# A minibinder against a head-tail connector protein

A tryptophan, with its broad aromatic ring, is the most distinctive residue at this site on the head-tail connector protein from Dethiosulfovibrionaceae. The structures and binding effects described here are computed, and only experiments could confirm them.

Target sequence: MTVTEPITLDEAKAHLRVEFADDDAYISALITAAREYAEAFQNRLIAARTWGEGETAPEGETVEPAGAMERQAMLLLIGHWYANREAVAVGASGSEVPLAATELLYFNRRWPV

Starting binder, a 70-residue minibinder: DEEKEKIFEIIIEYLEKEDTEKAEKLLAVYVKILLNNDFDPKILEKIKELSEKYPEYEKYYEELYKYFFQ

The predicted pose of the binder on its target:
Amino acid sequence: MTVTEPITLDEAKAHLRVEFADDDAYISALITAAREYAEAFQNRLIAARTWGEGETAPEGETVEPAGAMERQAMLLLIGHWYANREAVAVGASGSEVPLAATELLYFNRRWPV
Amino acid sequence: DEEKEKIFEIIIEYLEKEDTEKAEKLLAVYVKILLNNDFDPKILEKIKELSEKYPEYEKYYEELYKYFFQ
Repeated sequence: MTVTEPITLDEAKAHLRVEFADDDAYISALITAAREYAEAFQNRLIAARTWGEGETAPEGETVEPAGAMERQAMLLLIGHWYANREAVAVGASGSEVPLAATELLYFNRRWPV
Repeated sequence: DEEKEKIFEIIIEYLEKEDTEKAEKLLAVYVKILLNNDFDPKILEKIKELSEKYPEYEKYYEELYKYFFQ
């Protein structure tokens, strides 16, 4: 299975105003983390998945591609994480997620049944 | 799941370079994903492996384990 990230490395670097390549692996990791955060927050898959030959998508799982709100939220998350120190914490919030990002992600959040 | 393997390899690379700030940023994000959403056994497994190499992260694993299995 291959995942195509909704935010490309070039898009993230443009948002961050980074022109050098030294942090490419780090920024790519932040892109993946932002997408996984958004998917977990919205309880749905938003990045295109490509299944190998002879594979089938799991039943009941469909990708609903990231829209403008999800893309903007992911860019905000990437920018926040790139610029700020994060503390690792369990049980209490040790770091902040930008309020604007969570506001954007609420619009398409799936309801629990 | 391959994505989680890749991310934790990057975390370890930064720890080996003594860039703990970048390593801990990525770790913190994945801990938040684990805590705020459906349990993901792969993330917890990778944190356990990380704590075995770097004992300063062992209490993270212990706190997460208690959170999910108590």

The binder's second helix runs past that tryptophan, the target's Trp81, while its first and fourth helices add contacts. Each mutant edits the current lead, initially the starting binder.

## The second helix and its neighbors

The first mutant has alanine in place of Val29, which rests against the target's Trp81. Predicted affinity rises, and this becomes the current lead. Alanine keeps the ring contact, and binder Asn36 gains hydrogen bonds to target Tyr37 and the Ser95 backbone. A smaller side chain may let the helix settle closer.

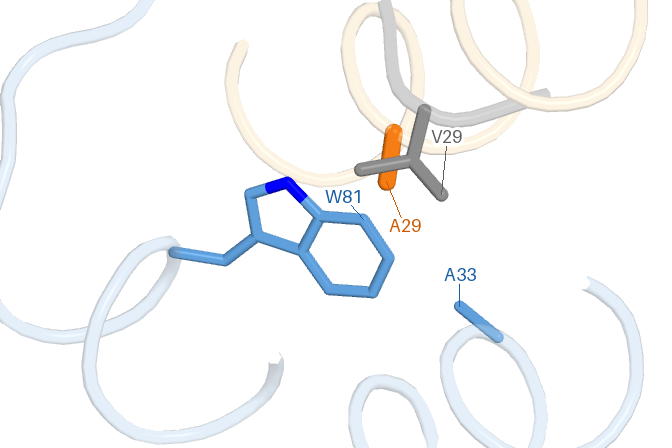
Alanine in place of Val29 near target Ala33 and Trp81, with the old side chain gray, the new one orange and target residues blue. Throughout, dashed lines are the polar contacts of just the one model drawn; some don't hold up in repeat predictions, and the text doesn't count them.

Next come lysine in place of Glu3, which forms a salt bridge with target Arg35, and arginine in place of Lys22, which pairs with target Asp23. The modelled interaction is far weaker than the current lead's. No reliable binding arrangement emerges. Charge reversal beside Arg35 is a plausible cause, though untested alone.

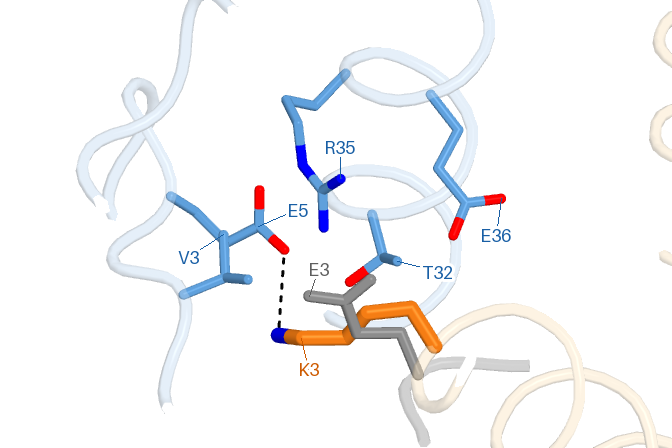
Lysine in place of Glu3, near target Arg35 and Glu36.

Another mutant carries alanine in place of Leu27, aspartate in place of Ala29 and valine in place of Ile33. The old residues touch the target's Val88, Trp81, and Glu36 and Tyr37, respectively. Computed affinity moves sharply downward. The binder's placement is uncertain, but burying a charge against Trp81 while trimming hydrophobic neighbors could be costly.

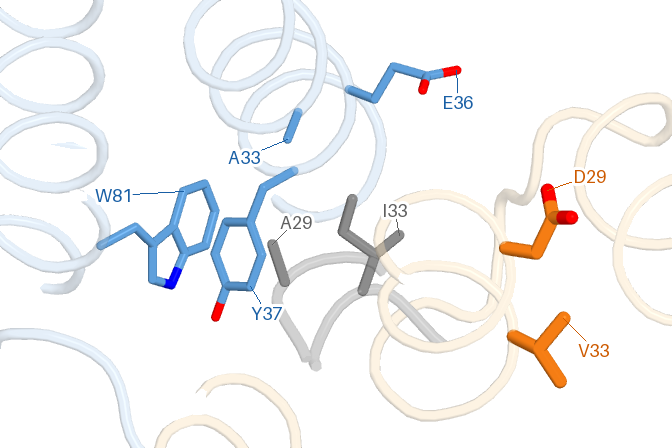
Valine in place of Ile33 and aspartate in place of Ala29, overlaid on the earlier pose near target Tyr37 and Trp81.

Now take isoleucine in place of Glu2, which grazes target Met1, with valine in place of both Lys22 and Asn36, the partners of target Asp23 and Tyr37. Predicted affinity stands far below the current lead's. No dependable pose results. Valine can preserve neither the salt bridge nor the side-chain hydrogen bonds, which may contribute.

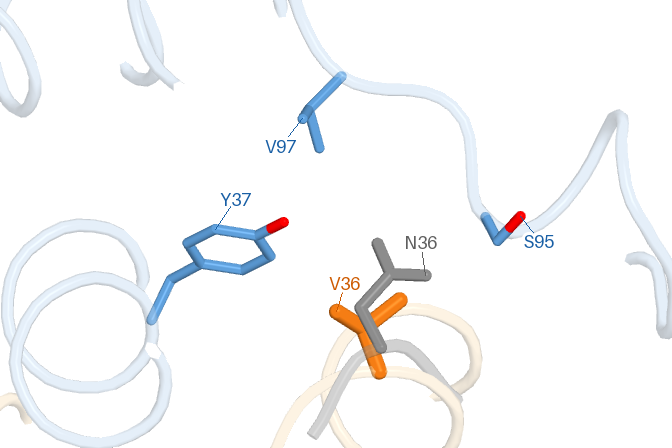
Valine in place of Asn36, overlaid on the earlier pose near target Tyr37 and Ser95.

The next edits are serine in place of Ala28, isoleucine in place of Ala29 and glutamine in place of Glu63. The originals contact the target's Glu86 and Val88, Trp81, and Val90, respectively. Expected affinity falls. The pose is uncertain and the edits inseparable, although crowding at Trp81 would fit the earlier preference for alanine.

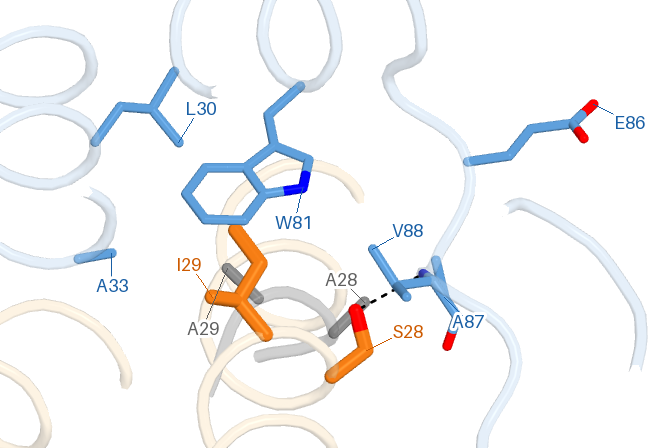
Isoleucine in place of Ala29 and serine in place of Ala28, near target Trp81, Glu86 and Val88.

Consider glycine in place of Leu27, glutamate in place of Lys32 and serine in place of Asn36. The old residues meet the target's Val88, Glu86 and Tyr37, respectively. The predicted interaction is much weaker. With no trustworthy pose, we can only suspect that glycine loosens the helix or that target Glu86 repels glutamate.

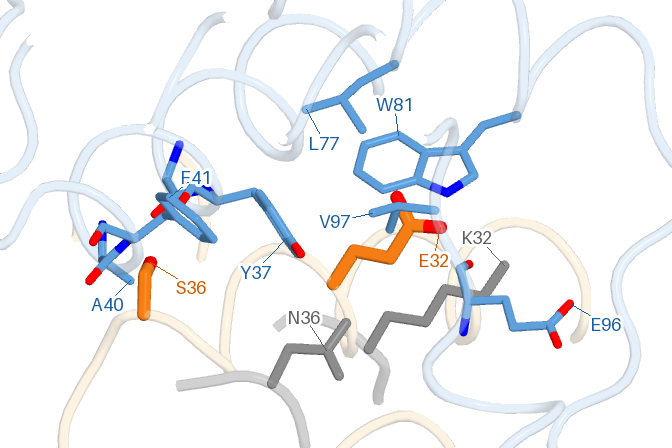
Glutamate in place of Lys32 and serine in place of Asn36, overlaid on the earlier pose near target Tyr37, Trp81 and Glu96.

A single edit puts alanine in place of Lys32, which bridges to target Glu86 and lies along the loop from Gly94 to Glu96. Modelled affinity moves upward, and the edit is kept. Alanine only brushes target Tyr37, Trp81, Ser95 and Val97. Fitting a long, charged side chain here may cost more than its salt bridge repays.

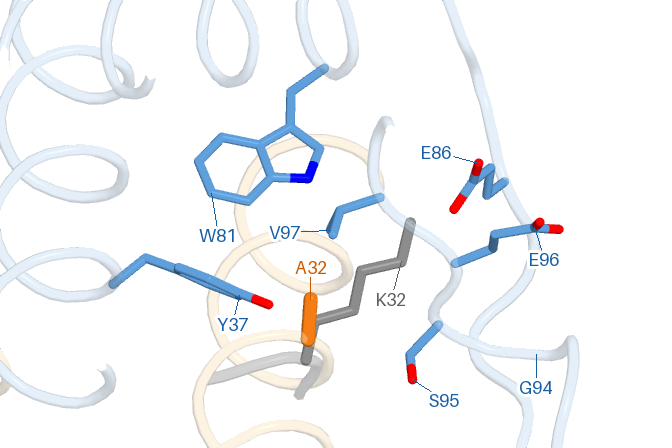
Alanine in place of Lys32, among target Tyr37, Trp81, Glu86 and Ser95.

The next mutant has isoleucine in place of Lys25, lysine in place of Leu35 and leucine in place of Asn36. On the target, Lys25 touches Tyr26, Asn84 and Arg85, Leu35 skims Ser95, and Asn36 hydrogen-bonds to Tyr37. Predicted affinity stands above the current lead's, and all three edits carry forward.

The pose shifts: Ile25 meets target Trp81 and Asn84, Leu36 nestles against target Tyr37, Ala40 and Phe41, and Lys35 stays near Ser95. Binder Glu63 also gains a hydrogen bond to Ser95. Better hydrophobic packing is a likely reason, but credit belongs to the set.

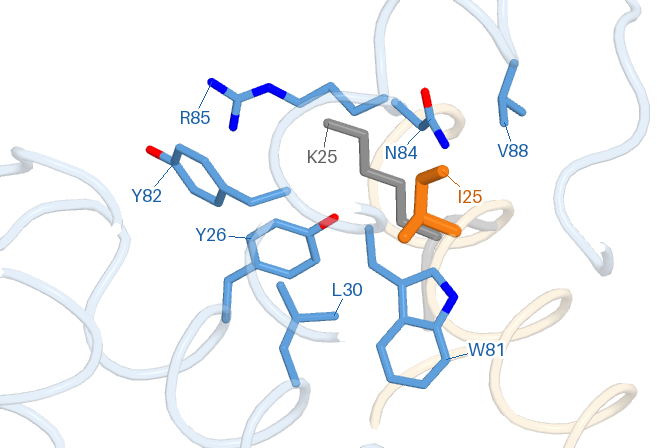
Isoleucine in place of Lys25, near target Tyr26, Trp81, Asn84 and Arg85.

## The edges of the interface

Here we have glutamine in place of Glu21, which lightly touches target Arg85, and glutamate in place of Lys22, the partner of target Asp23. Computed affinity falls. Gln21 contacts target Arg85 and Ala89, while Glu22 bridges to Arg85 but sits near Asp23. Repulsion there may outweigh the new pairing.

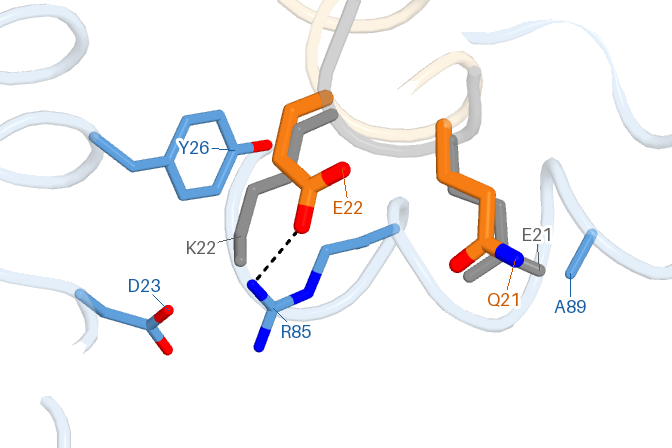
Glutamate in place of Lys22 and glutamine in place of Glu21, near target Asp23 and Arg85.

On the fourth helix, glutamine goes in place of Lys59, which grazes target Gly91. The predicted interaction is weaker than the current lead's. Glutamine brushes target Val90 and Gly91, and binder Glu63 loses its hydrogen bond to target Ser95, suggesting an indirect cost.

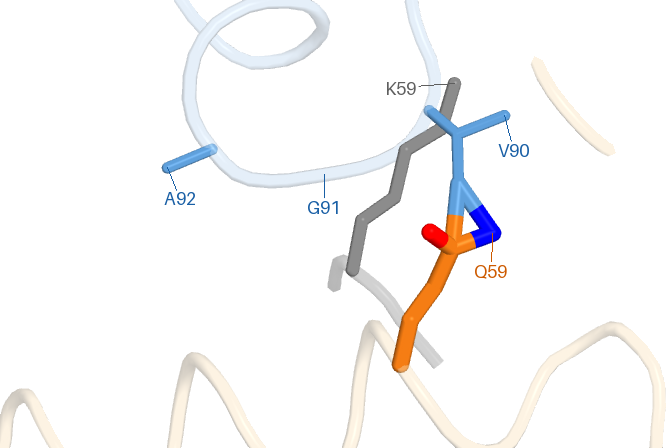
Glutamine in place of Lys59, beside target Val90 and Gly91.

Now come proline in place of Glu2, which has no lasting target contact, and arginine in place of Lys22, which meets target Asp23 and Tyr26. Expected affinity moves upward, making this the current lead. Arginine keeps both contacts, proline makes none, and binder Lys6 gains contact with target Thr32. The contacts do not clearly explain the gain, but arginine's acceptability here casts more suspicion on the earlier Lys3.

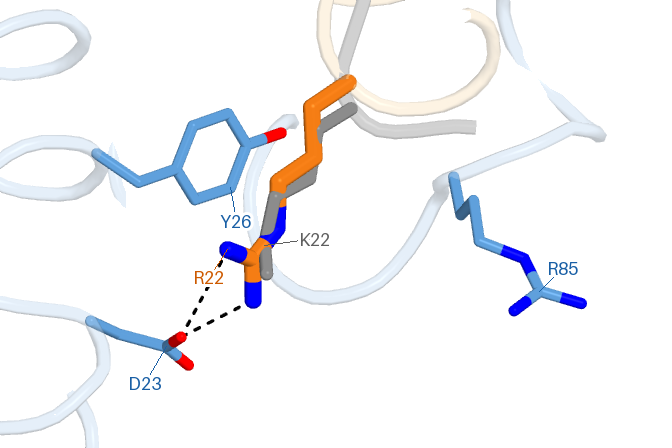
Arginine in place of Lys22, near target Asp23, Tyr26 and Arg85.

Next is isoleucine in place of Ala28, which skims target Gly94 and Ser95. Predicted affinity stands about level with the current lead's, so alanine stays. Isoleucine also reaches target Trp81, Asn84 and Val88, but perhaps too lightly to help.

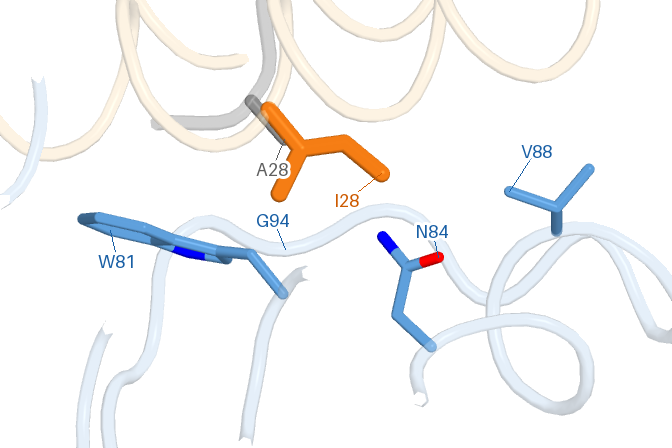
Isoleucine in place of Ala28, near target Trp81, Asn84, Val88 and Gly94.

## The first helix and the loop around target Ser95

One mutant has alanine in place of Ile10, which lies against target Ala29. Modelled affinity stays roughly level, and the current lead is retained. The contact becomes faint, suggesting that it contributes little.

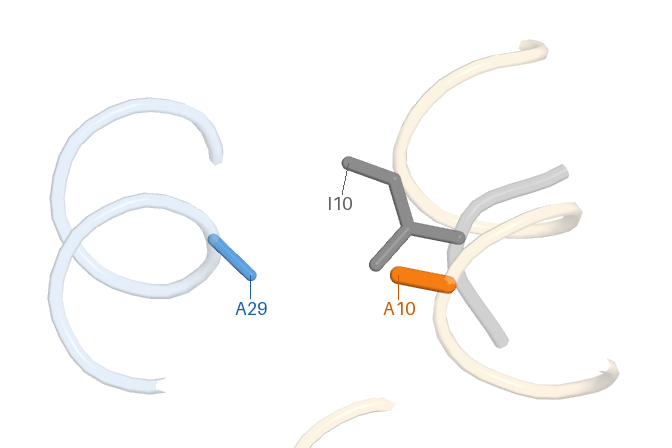
Alanine in place of Ile10, opposite target Ala29.

Another has methionine in place of Lys6, which touches target Thr32 near the like-charged Arg35. The predicted interaction roughly matches the current lead's, and the edit is not kept. Methionine preserves the Thr32 contact without the charge, so any repulsion was probably mild.

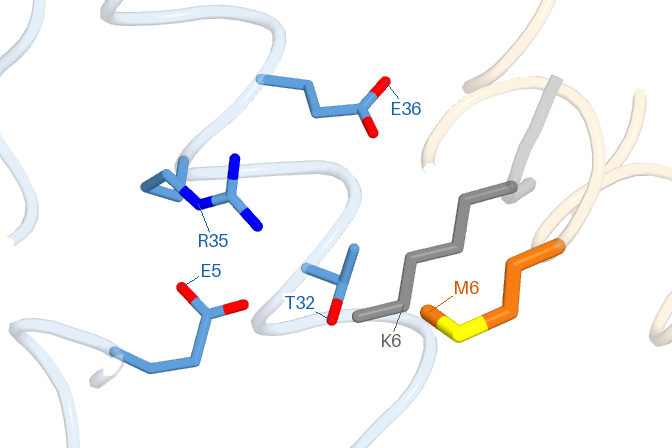
Methionine in place of Lys6, near target Thr32 and Arg35.

Now combine serine in place of Glu3, arginine in place of Lys4 and isoleucine in place of Ala28. Glu3 pairs with target Arg35, Lys4 has no stable partner, and Ala28 skims target Gly94 and Ser95. Computed affinity moves downward. Ser3 hydrogen-bonds to Arg35, Arg4 bridges to target Glu36, and Ile28 meets Ser95. Since Ile28 alone is about neutral, the first-helix edits are the likelier cause.

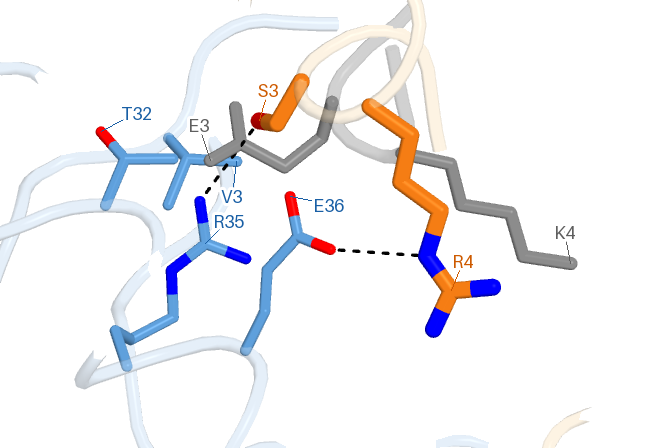
Serine in place of Glu3 and arginine in place of Lys4 near target Arg35 and Glu36, with the old binder overlaid on the new pose.

A conservative edit puts aspartate in place of Glu63, which hydrogen-bonds to target Ser95. Predicted affinity stands far below the current lead's. Aspartate merely grazes target Ala92, and the first helix loses some contacts too. The charge is unchanged, so the shorter reach probably matters.

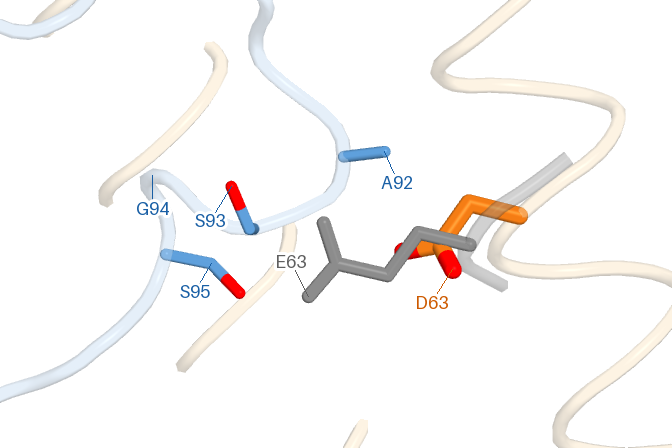
Aspartate in place of Glu63, beside the target loop from Ala92 to Ser95.

Consider glutamine in place of Glu3, isoleucine in place of Lys35 and tyrosine in place of Leu36. Glu3 pairs with target Arg35, Lys35 hydrogen-bonds to target Ser95, and Leu36 meets target Tyr37, Ala40 and Phe41. Expected affinity falls steeply. Gln3 offers Arg35 a hydrogen bond without the charge, Ile35 touches target Ala92, and Tyr36 retains only Tyr37. Any of these losses could contribute.

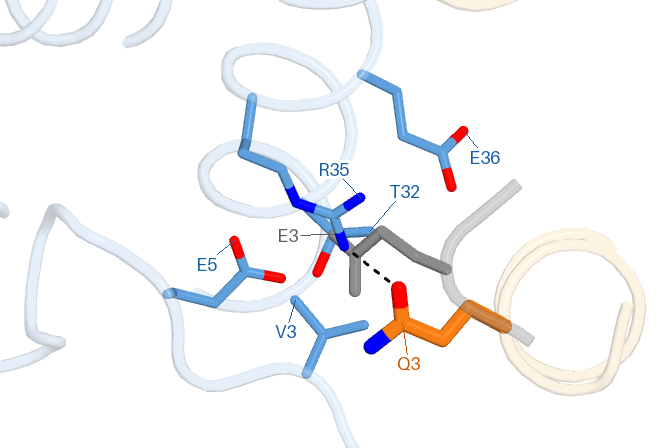
Glutamine in place of Glu3 near target Arg35 and Glu36, with the old binder overlaid on the new pose.

## What this target wants from a binder

The best design carries Pro2, Arg22, Ile25, Ala29, Ala32, Lys35 and Leu36. Its interface is confidently modelled, and its predicted binding is far better than the starting binder's.

Final sequence: DPEKEKIFEIIIEYLEKEDTERAEILLAAYVAILKLNDFDPKILEKIKELSEKYPEYEKYYEELYKYFFQ

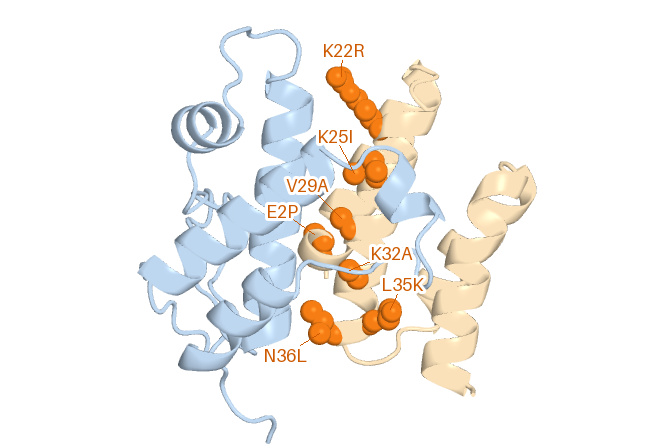
The final complex, with the target pale blue, the binder pale orange and side chains that differ from the start as orange spheres.

The predictions favor a second helix with small side chains at its center: alanine at binder position 29 against target Trp81, and at 32 near target Tyr37. Larger hydrophobic residues flank them, with Ile25 on Trp81, Ile33 on Tyr37, and Leu36 on Tyr37, Ala40 and Phe41.

Around this core, the predictions favor a glutamate at binder position 63, long enough to reach target Ser95, and lysine at 59. Evidence from combined edits also supports Glu3 opposite target Arg35, a positive residue at 22 opposite target Asp23, and Lys35 beside Ser95. Binder positions 6, 10 and 28 tolerate the single edits tried.

The predictions argue against bulk or charge at binder positions 29 and 32, shortening Glu63, and removing the complementary charges at 3 and 22.